Small nuclear ribonucleoprotein polypeptide A poses a problem of mixed chemistry. At the site considered here, helices and strands place hydrophobic and aromatic side chains beside polar groups, and a binder must cover the former without leaving the latter short of hydrogen bonds.

Target sequence: MAVQDARPNHTIYINNLNEKIKKDELKKSLYAIFSQFGQILDILVSRSLKMRGQAFVIFKEISSATNALRSMQGFPFYDKPMVNSPQKKKGIG

Starting nanobody: QLQLVESGGGLVQAGGSMRLSCAASRNIANDGVGWHRQAPGKQRELVAKIVYEKPDYADSVKGRFTISRDNTKNTVYLQMNSLKVEDTAVYYCAALSQSEIKLYWGQGTQVTVSS

Folding the sequences together gives this model.
């Protein structure tokens, strides 16, 4: 049985992204890579101090998100390895 | 731009071994590389990858499959041992080009494991 962070989720949380990349460029590049794993509903990027270097990729299907998370884990993206995990904190304030 | 061509697939009996090769049309030493597979009626799934010379494997193949690459030949390998019927799939080579920010796929090679 998987530990808590192995739970299925429609949304992938991505960390360690290159903070020098403009928001629109980052969204386009993430879409180009991640859309190959399934239909994407949205990609959320903020350049705020709290959220820079981070993104959320929301898939229609949980199976697409699970496959994408594992497939892209650690791959270099704009010179930095992606750090991917399921979005864990839905509903926790 | 990058072309990936898989070879080495075919028919093999359960318990057997097979080695897949993926030839790249240019140097891929700085790219993330991996193998995925797609069984009939299933989604394509990660089998193995190498990132920064560190291999990583799907749980279902650990201890049986070994990914490697030879950067002087621009080739990625997947050594598959102790094959099971469940390993039957089309196997795809993949490379993430860091310079282009683009994920490339090969055309795939069929692996069929008979009991």
């Amino acid at each position: 049985m998987a530990v808590q962070d192995a739970r299925p989720n429609h949304t992938i949380y991505i960390n360690n992204l290159n903070e020098k990349i403009k928001k629109d460029e980052l969204k386009k590049s993430l879409y180009a890579i991640f859309s190959q794993f399934g239909q994407i509903l949205d990609i959320l990027v903020s350049r705020s101090l709290k959220m820079r270097g981070q993104a959320f990729v929301i898939f229609k299907e949980i199976s697409s998100a699970t496959n994408a998370l594992r497939s892209m884990q650690g791959f270099p993206f704009y010179d930095k390895p992606m750090v991917n995990s399921p979005q864990k904190k839905k509903g926790i304030g | 731009q990058l072309q990936l061509v898989e070879s080495g697939g075919g028919l093999v009996q359960a318990g057997g071994s097979m080695r897949l090769s993926c030839a790249a049309s240019r140097n891929i030493a700085n790219d993330g590389v991996g193998w995925h597979r797609q069984a009939p009626g299933k989604q394509r799934e990660l089998v193995a990858k190498i990132v920064y010379e560190k291999p990583d494997y799907a749980d279902s193949v650990k201890g049986r499959f070994t990914i490697s690459r030879d950067n002087t030949k621009n080739t990625v390998y997947l050594q598959m041992n102790s094959l099971k019927v469940e390993d039957t799939a089309v196997y795809y080579c993949a490379a993430l080009s860091q310079s282009e920010i683009k994920l490339y796929w090969g055309q795939g090679t069929q692996v069929t494991v008979s009991s």

All structures and binding outcomes here are computed predictions, not laboratory measurements. Numbering is sequential along each chain, with no antibody scheme. Target residues are always marked as such; all others are the nanobody's, in its framework or its CDR loops. The starting nanobody is the current lead until a design surpasses it.

## Design 1

What follows from Ala29 to Val together with Leu96 to Phe?

Prediction: The design is superior by the score, and both edits are kept. In CDR3, Leu96 rests on target Phe75, whereas Phe96 also reaches target Ile33 and Met72. Position 29 in CDR1 has no lasting contact either way. The larger ring plausibly fills this hydrophobic patch better, though neither edit is tested alone.

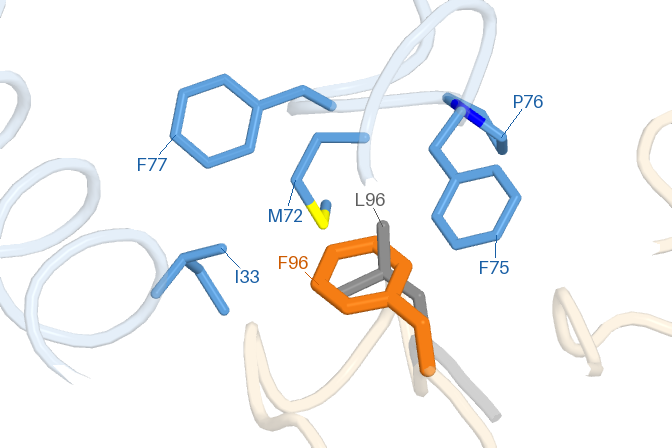
Leu96 to Phe, old side chain gray and new orange, with target Ile33, Met72 and Phe75 in blue. In every panel, a dashed line is a polar contact in that particular model; some don't hold up in repeat predictions, and the text doesn't count them.

## Design 2

How does Leu103 to Met fare in CDR3?

Prediction: It is inferior by the score, so leucine stays. Leu103 lies against target Gln36 and Phe37; methionine keeps target Gln36 but trades the ring for target Met72 and Phe75. A flexible, unbranched chain may fit the helix less snugly.

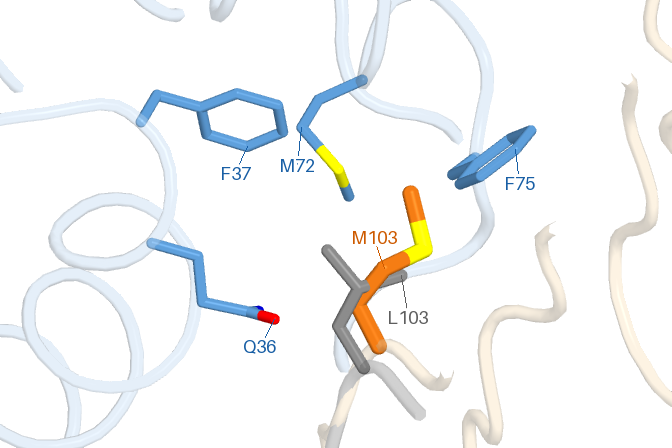
Leu103 to Met, with target Gln36, Phe37, Met72 and Phe75.

## Design 3

What does Leu103 to Ile do?

Prediction: Superior by the score, this becomes the current lead. Isoleucine retains target Gln36 and Phe37 and adds target Ile33. The two side chains are isomers, so the gain probably comes from shape, with the branch nearer the backbone.

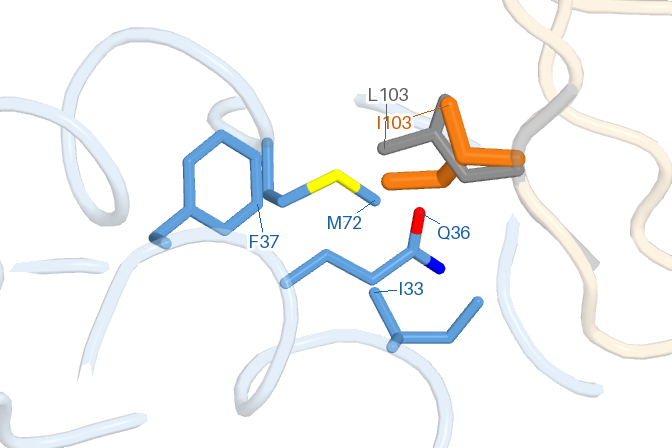
Leu103 to Ile, with target Ile33, Gln36 and Phe37.

## Design 4

What about Ile101 to Met, also in CDR3?

Prediction: The edit is inferior by the score and is dropped. Ile101 nestles among target Ser29, Ile33, Phe77 and Tyr78. Methionine loses the serine contact, and its mobile chain may cost more to hold still.

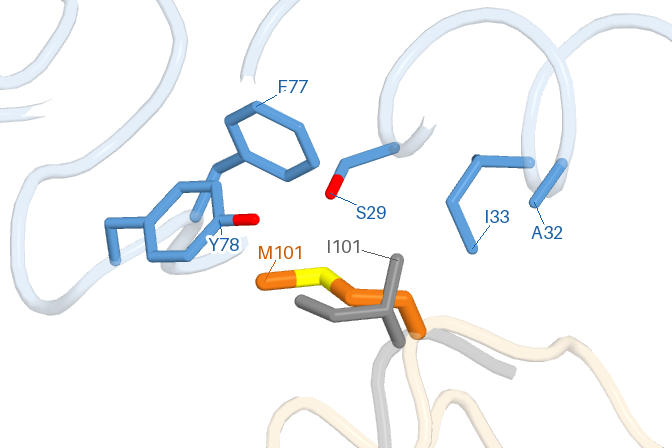
Ile101 to Met, with target Ser29, Ile33, Phe77 and Tyr78.

## Design 5

How do Tyr52 to Met and Ile103 to Thr fare together?

Prediction: The pair is far inferior by the score and is discarded. Previously, Tyr52 in CDR2 touches target Pro76, and Ile103 meets target Ile33, Gln36 and Phe37. The variant cannot be placed reliably on the target. Lost hydrophobic packing at either position could be responsible.

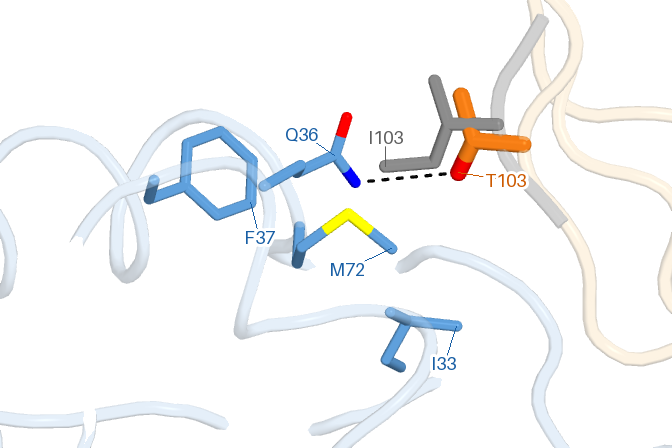
Ile103 to Thr, with target Ile33, Gln36 and Phe37.

## Design 6

What is the effect of Lys49 to Arg in CDR2?

Prediction: By the score it is far inferior, and lysine remains. Lys49 hydrogen-bonds to the backbone of target Arg70 and Gln73 while leaning on target Phe75. With arginine, no dependable binding arrangement emerges. The charge is unchanged, suggesting that lysine's reach and compact tip matter.

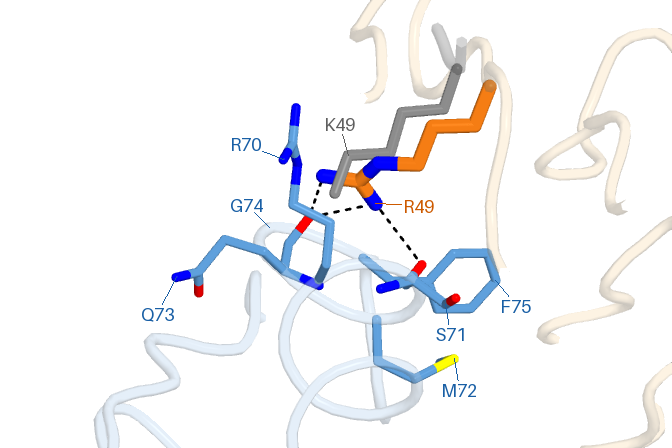
Lys49 to Arg, with target Arg70, Gln73 and Phe75.

## Design 7

What happens with Ile50 to His, next door?

Prediction: The design is far inferior by the score and is set aside. Ile50 only grazes target Phe75, and the variant's placement is uncertain. Contacts do not explain so large a loss; histidine might disturb the nanobody's own packing.

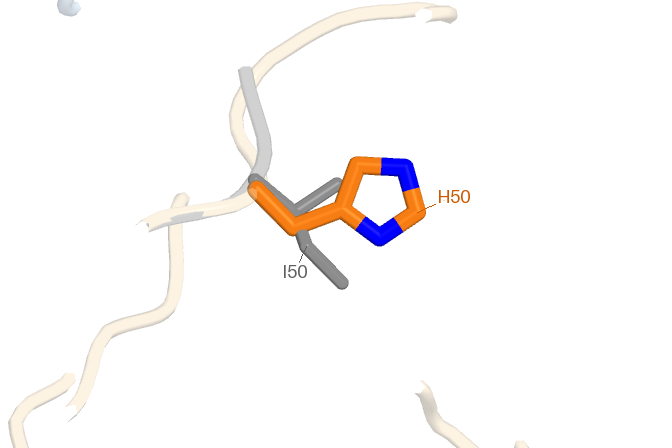
Ile50 to His, with no target residue near enough to draw.

## Design 8

How does Ile103 to Asp compare?

Prediction: It is far inferior by the score, so isoleucine stays. The fit against target Ile33, Gln36 and Phe37 gives way to a complex too uncertain to interpret. Burying a carboxylate beside hydrophobic side chains is probably costly.

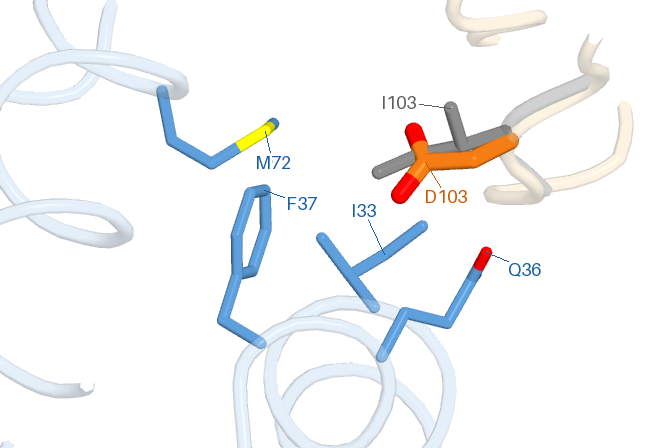
Ile103 to Asp, overlaid on the earlier pose, with target Ile33, Gln36 and Phe37.

## Design 9

What comes of Lys49 to Asn?

Prediction: Far inferior by the score, it is rejected. Asparagine still touches target Phe75, but bonds to the backbone of target Ser71 instead of target Arg70 and Gln73. Leu46 gains contact with target Ser71, and Asp56 a salt bridge to target Arg70, without making up the loss. The short, neutral amide apparently cannot reproduce lysine's bonding geometry.

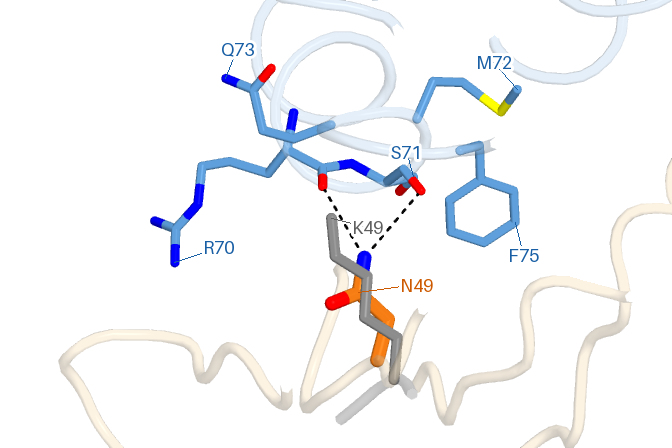
Lys49 to Asn, with target Arg70, Ser71, Gln73 and Phe75.

## Design 10

What does Asp31 to Leu do in CDR1?

Prediction: The result is superior by the score and becomes the current lead. Neither side chain steadily touches the target. Elsewhere, Asp56 gains a salt bridge with target Arg70, and Gln98 a hydrogen bond to the backbone of target Tyr78. The benefit seems indirect, perhaps through a shift of the loops.

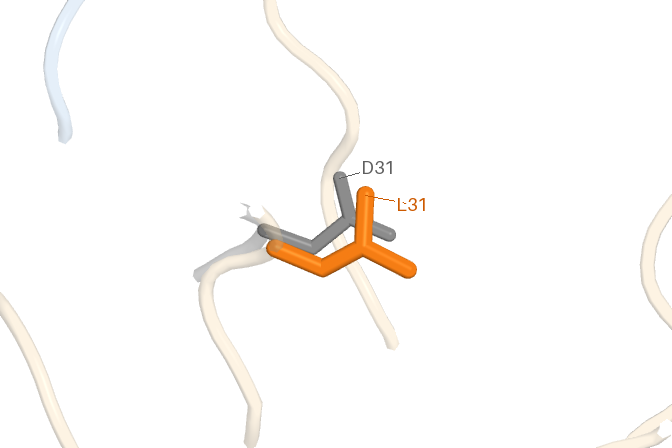
Asp31 to Leu, with no target residue near enough to draw.

## Design 11

How do Val33 to Met, Ile101 to Leu and Ile103 to Leu combine?

Prediction: Together they are far inferior by the score, and none is kept. Position 33 in CDR1 only brushes target Phe75 either way. Leu101 loses target Tyr78, Leu103 retains only target Phe37, and Trp105 loses its hydrogen bond to target Gln36. Looser CDR3 packing is a likely cause, though each edit's share is unknown.

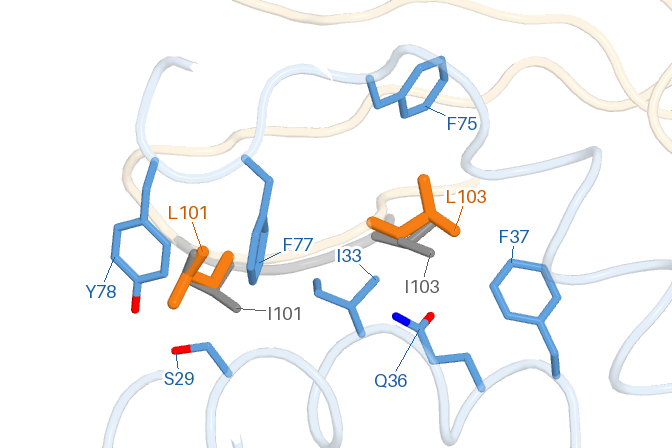
Ile101 to Leu and Ile103 to Leu, with target Ile33, Gln36, Phe37 and Tyr78.

## Design 12

What results from Val33 to Leu, Tyr57 to Arg and Lys102 to Arg?

Prediction: This design is superior by the score, and all three edits carry forward. Positions 33 and 102 still only skim target Phe75 and Ile33, respectively. Position 57 in CDR2 gives up a backbone hydrogen bond with target Arg70, Lys49 loses its bond to target Gln73, and Leu46 gains contact with target Ser71. These changes do not clearly explain the improvement.

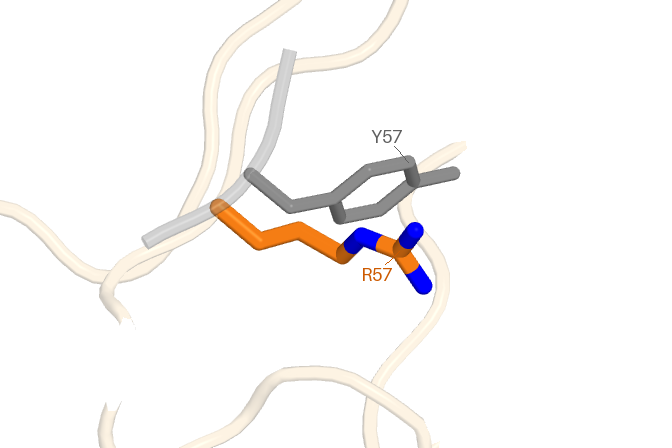
Tyr57 to Arg, with no target residue near enough to draw.

## Design 13

What about Tyr52 to Gln, Ala58 to Asn and Ile103 to Thr?

Prediction: The combination is far inferior by the score, leaving the current lead in place. Tyr52 covers target Pro76 and Pro81, whereas glutamine scarcely reaches the former. Asn58 in CDR2 newly grazes target Arg70. Thr103 hydrogen-bonds to target Gln36 but abandons target Ile33 and Phe37, and framework Gln43 and Leu46 also lose contacts. Polar replacements seem to sacrifice useful packing, though none is isolated.

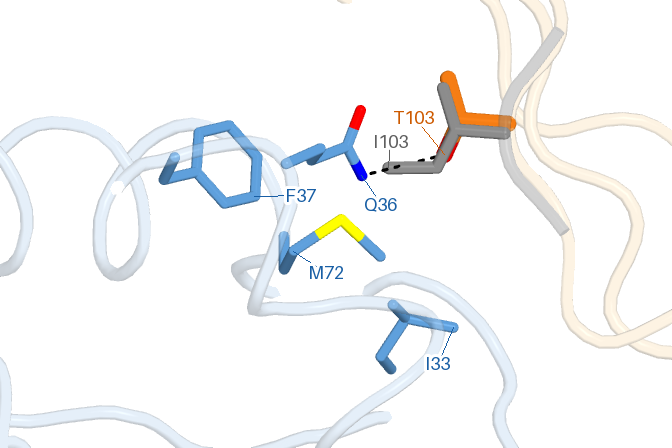
Ile103 to Thr, with target Ile33, Gln36 and Phe37.

## Design 14

How does Phe96 to Tyr fare?

Prediction: It is about level by the score, and phenylalanine stays. Tyrosine keeps target Ile33, Met72 and Phe75, and both touches target Pro76 and hydrogen-bonds to its backbone. Lys49 regains its bond to target Gln73, while Leu46 loses target Ser71. The new bond may merely repay the cost of stripping water from the hydroxyl.

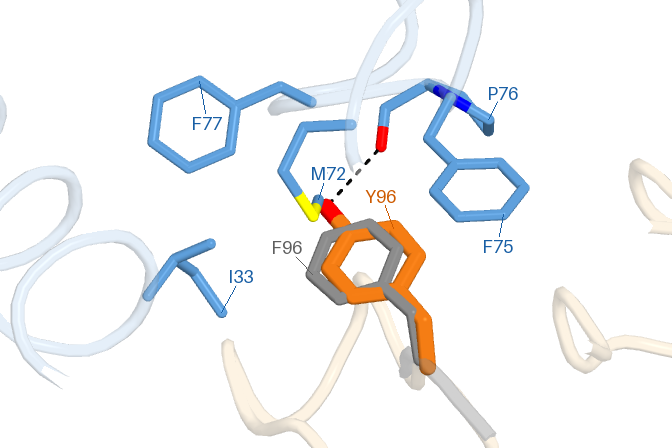
Phe96 to Tyr, with target Ile33, Met72, Phe75 and Pro76.

## Design 15

What follows from Gly32 to Tyr, Val51 to Glu and Ile103 to Val?

Prediction: The design is far inferior by the score and is dropped. Beforehand, Gly32 in CDR1 brushes target Phe75, Val51 in CDR2 sits on target Gly74 and Phe75, and Ile103 meets target Ile33, Gln36 and Phe37. Afterwards, no trustworthy complex appears. Bulk at 32, charge at 51 or shorter reach at 103 could each contribute.

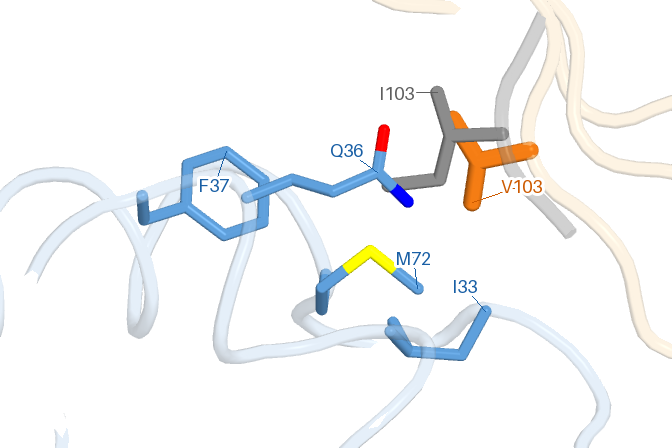
Ile103 to Val, overlaid on the earlier pose, with target Ile33, Gln36 and Phe37.

## Design 16

What do Phe96 to Trp and Ile101 to Leu do together?

Prediction: By the score they are far inferior, and neither is retained. Phe96 and Ile101 both press on target Ile33 and neighboring aromatic rings, but the variant's position is unresolved. Tryptophan may crowd this shared patch, leucine may fit it poorly, or both.

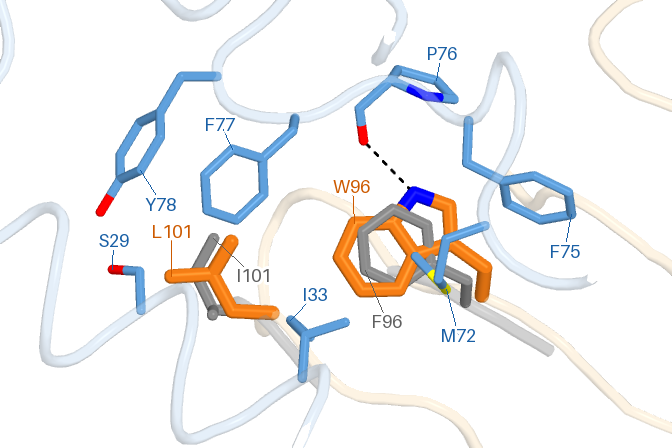
Phe96 to Trp and Ile101 to Leu, with target Ile33, Met72, Phe75, Phe77 and Tyr78.

## Design 17

What does Ile101 to Leu do alone?

Prediction: It is far inferior by the score, so isoleucine remains. Leucine keeps target Ser29, Ile33 and Phe77 but loses target Tyr78. Ile103 also parts from target Ile33, Gln43 from target Ser64, and Leu46 from target Ser71. Moving one branch apparently unsettles the wider interface. This edit could account for Design 16, leaving tryptophan's own effect unknown.

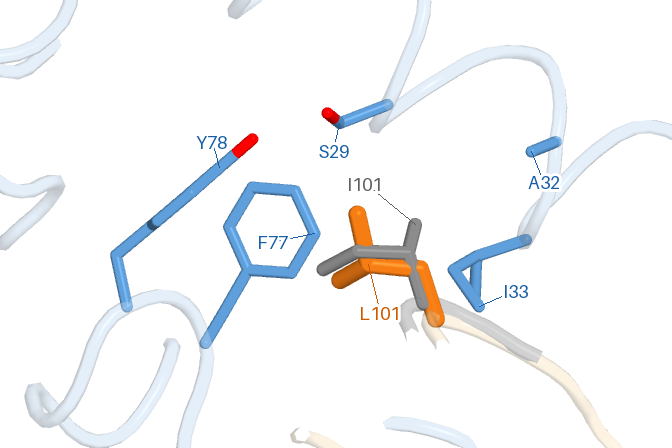
Ile101 to Leu, with target Ser29, Ile33, Phe77 and Tyr78.

## Design 18

How does Ile101 to Asn compare?

Prediction: The edit is far inferior by the score and is not adopted. Asparagine hydrogen-bonds to target Ser29 and Tyr78 but no longer lies against target Ile33 or Phe77. Gln98 exchanges its bond to the backbone of target Tyr78 for one to target Asp79. Polar bonds appear to be a poor substitute for hydrophobic fit here.

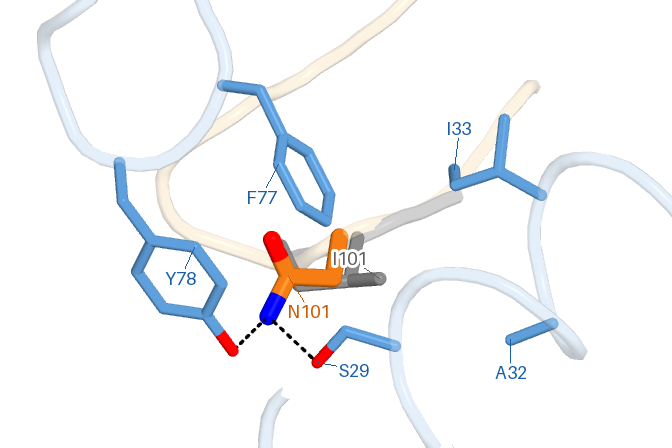
Ile101 to Asn, with target Ser29, Ile33, Phe77 and Tyr78.

## The overall result

Design 12 is the best, far superior to the start by the score, with a confidently predicted interface. It carries Ala29 to Val, Asp31 to Leu, Val33 to Leu, Tyr57 to Arg, Leu96 to Phe, Lys102 to Arg and Leu103 to Ile.

Final sequence: QLQLVESGGGLVQAGGSMRLSCAASRNIVNLGLGWHRQAPGKQRELVAKIVYEKPDRADSVKGRFTISRDNTKNTVYLQMNSLKVEDTAVYYCAAFSQSEIRIYWGQGTQVTVSS

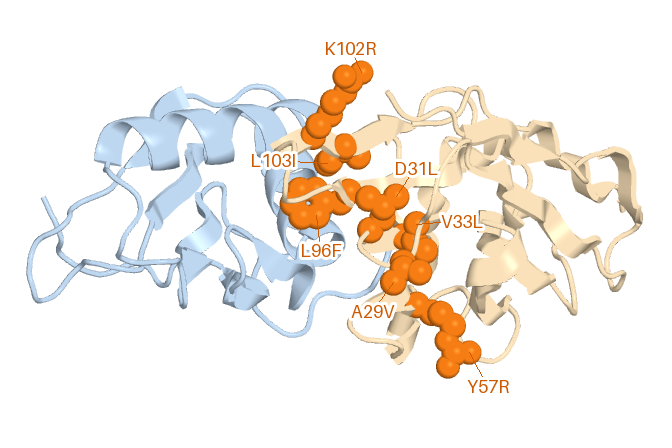
The final complex, target pale blue and nanobody pale orange, with side chains that differ from the start as orange spheres.

The predictions favor a precisely shaped hydrophobic CDR3: phenylalanine or tyrosine at 96 against target Ile33, Met72 and Phe75; isoleucine at 101 against target Ser29, Ile33, Phe77 and Tyr78; and isoleucine at 103 against target Ile33, Gln36 and Phe37. They also favor lysine at 49, bonding to the target backbone.

Val51 and Tyr52 cover the target's strands, while Gln43, Arg44, Leu46, Gln98 and Trp105 supply hydrogen bonds, though no design isolates their contributions.

For predicted binding, the things to avoid are methionine, leucine or polar side chains at 101 and 103, arginine or asparagine at 49, and histidine at 50. At the hydrophobic center of this site, the predictions reward close fit over extra hydrogen bonds.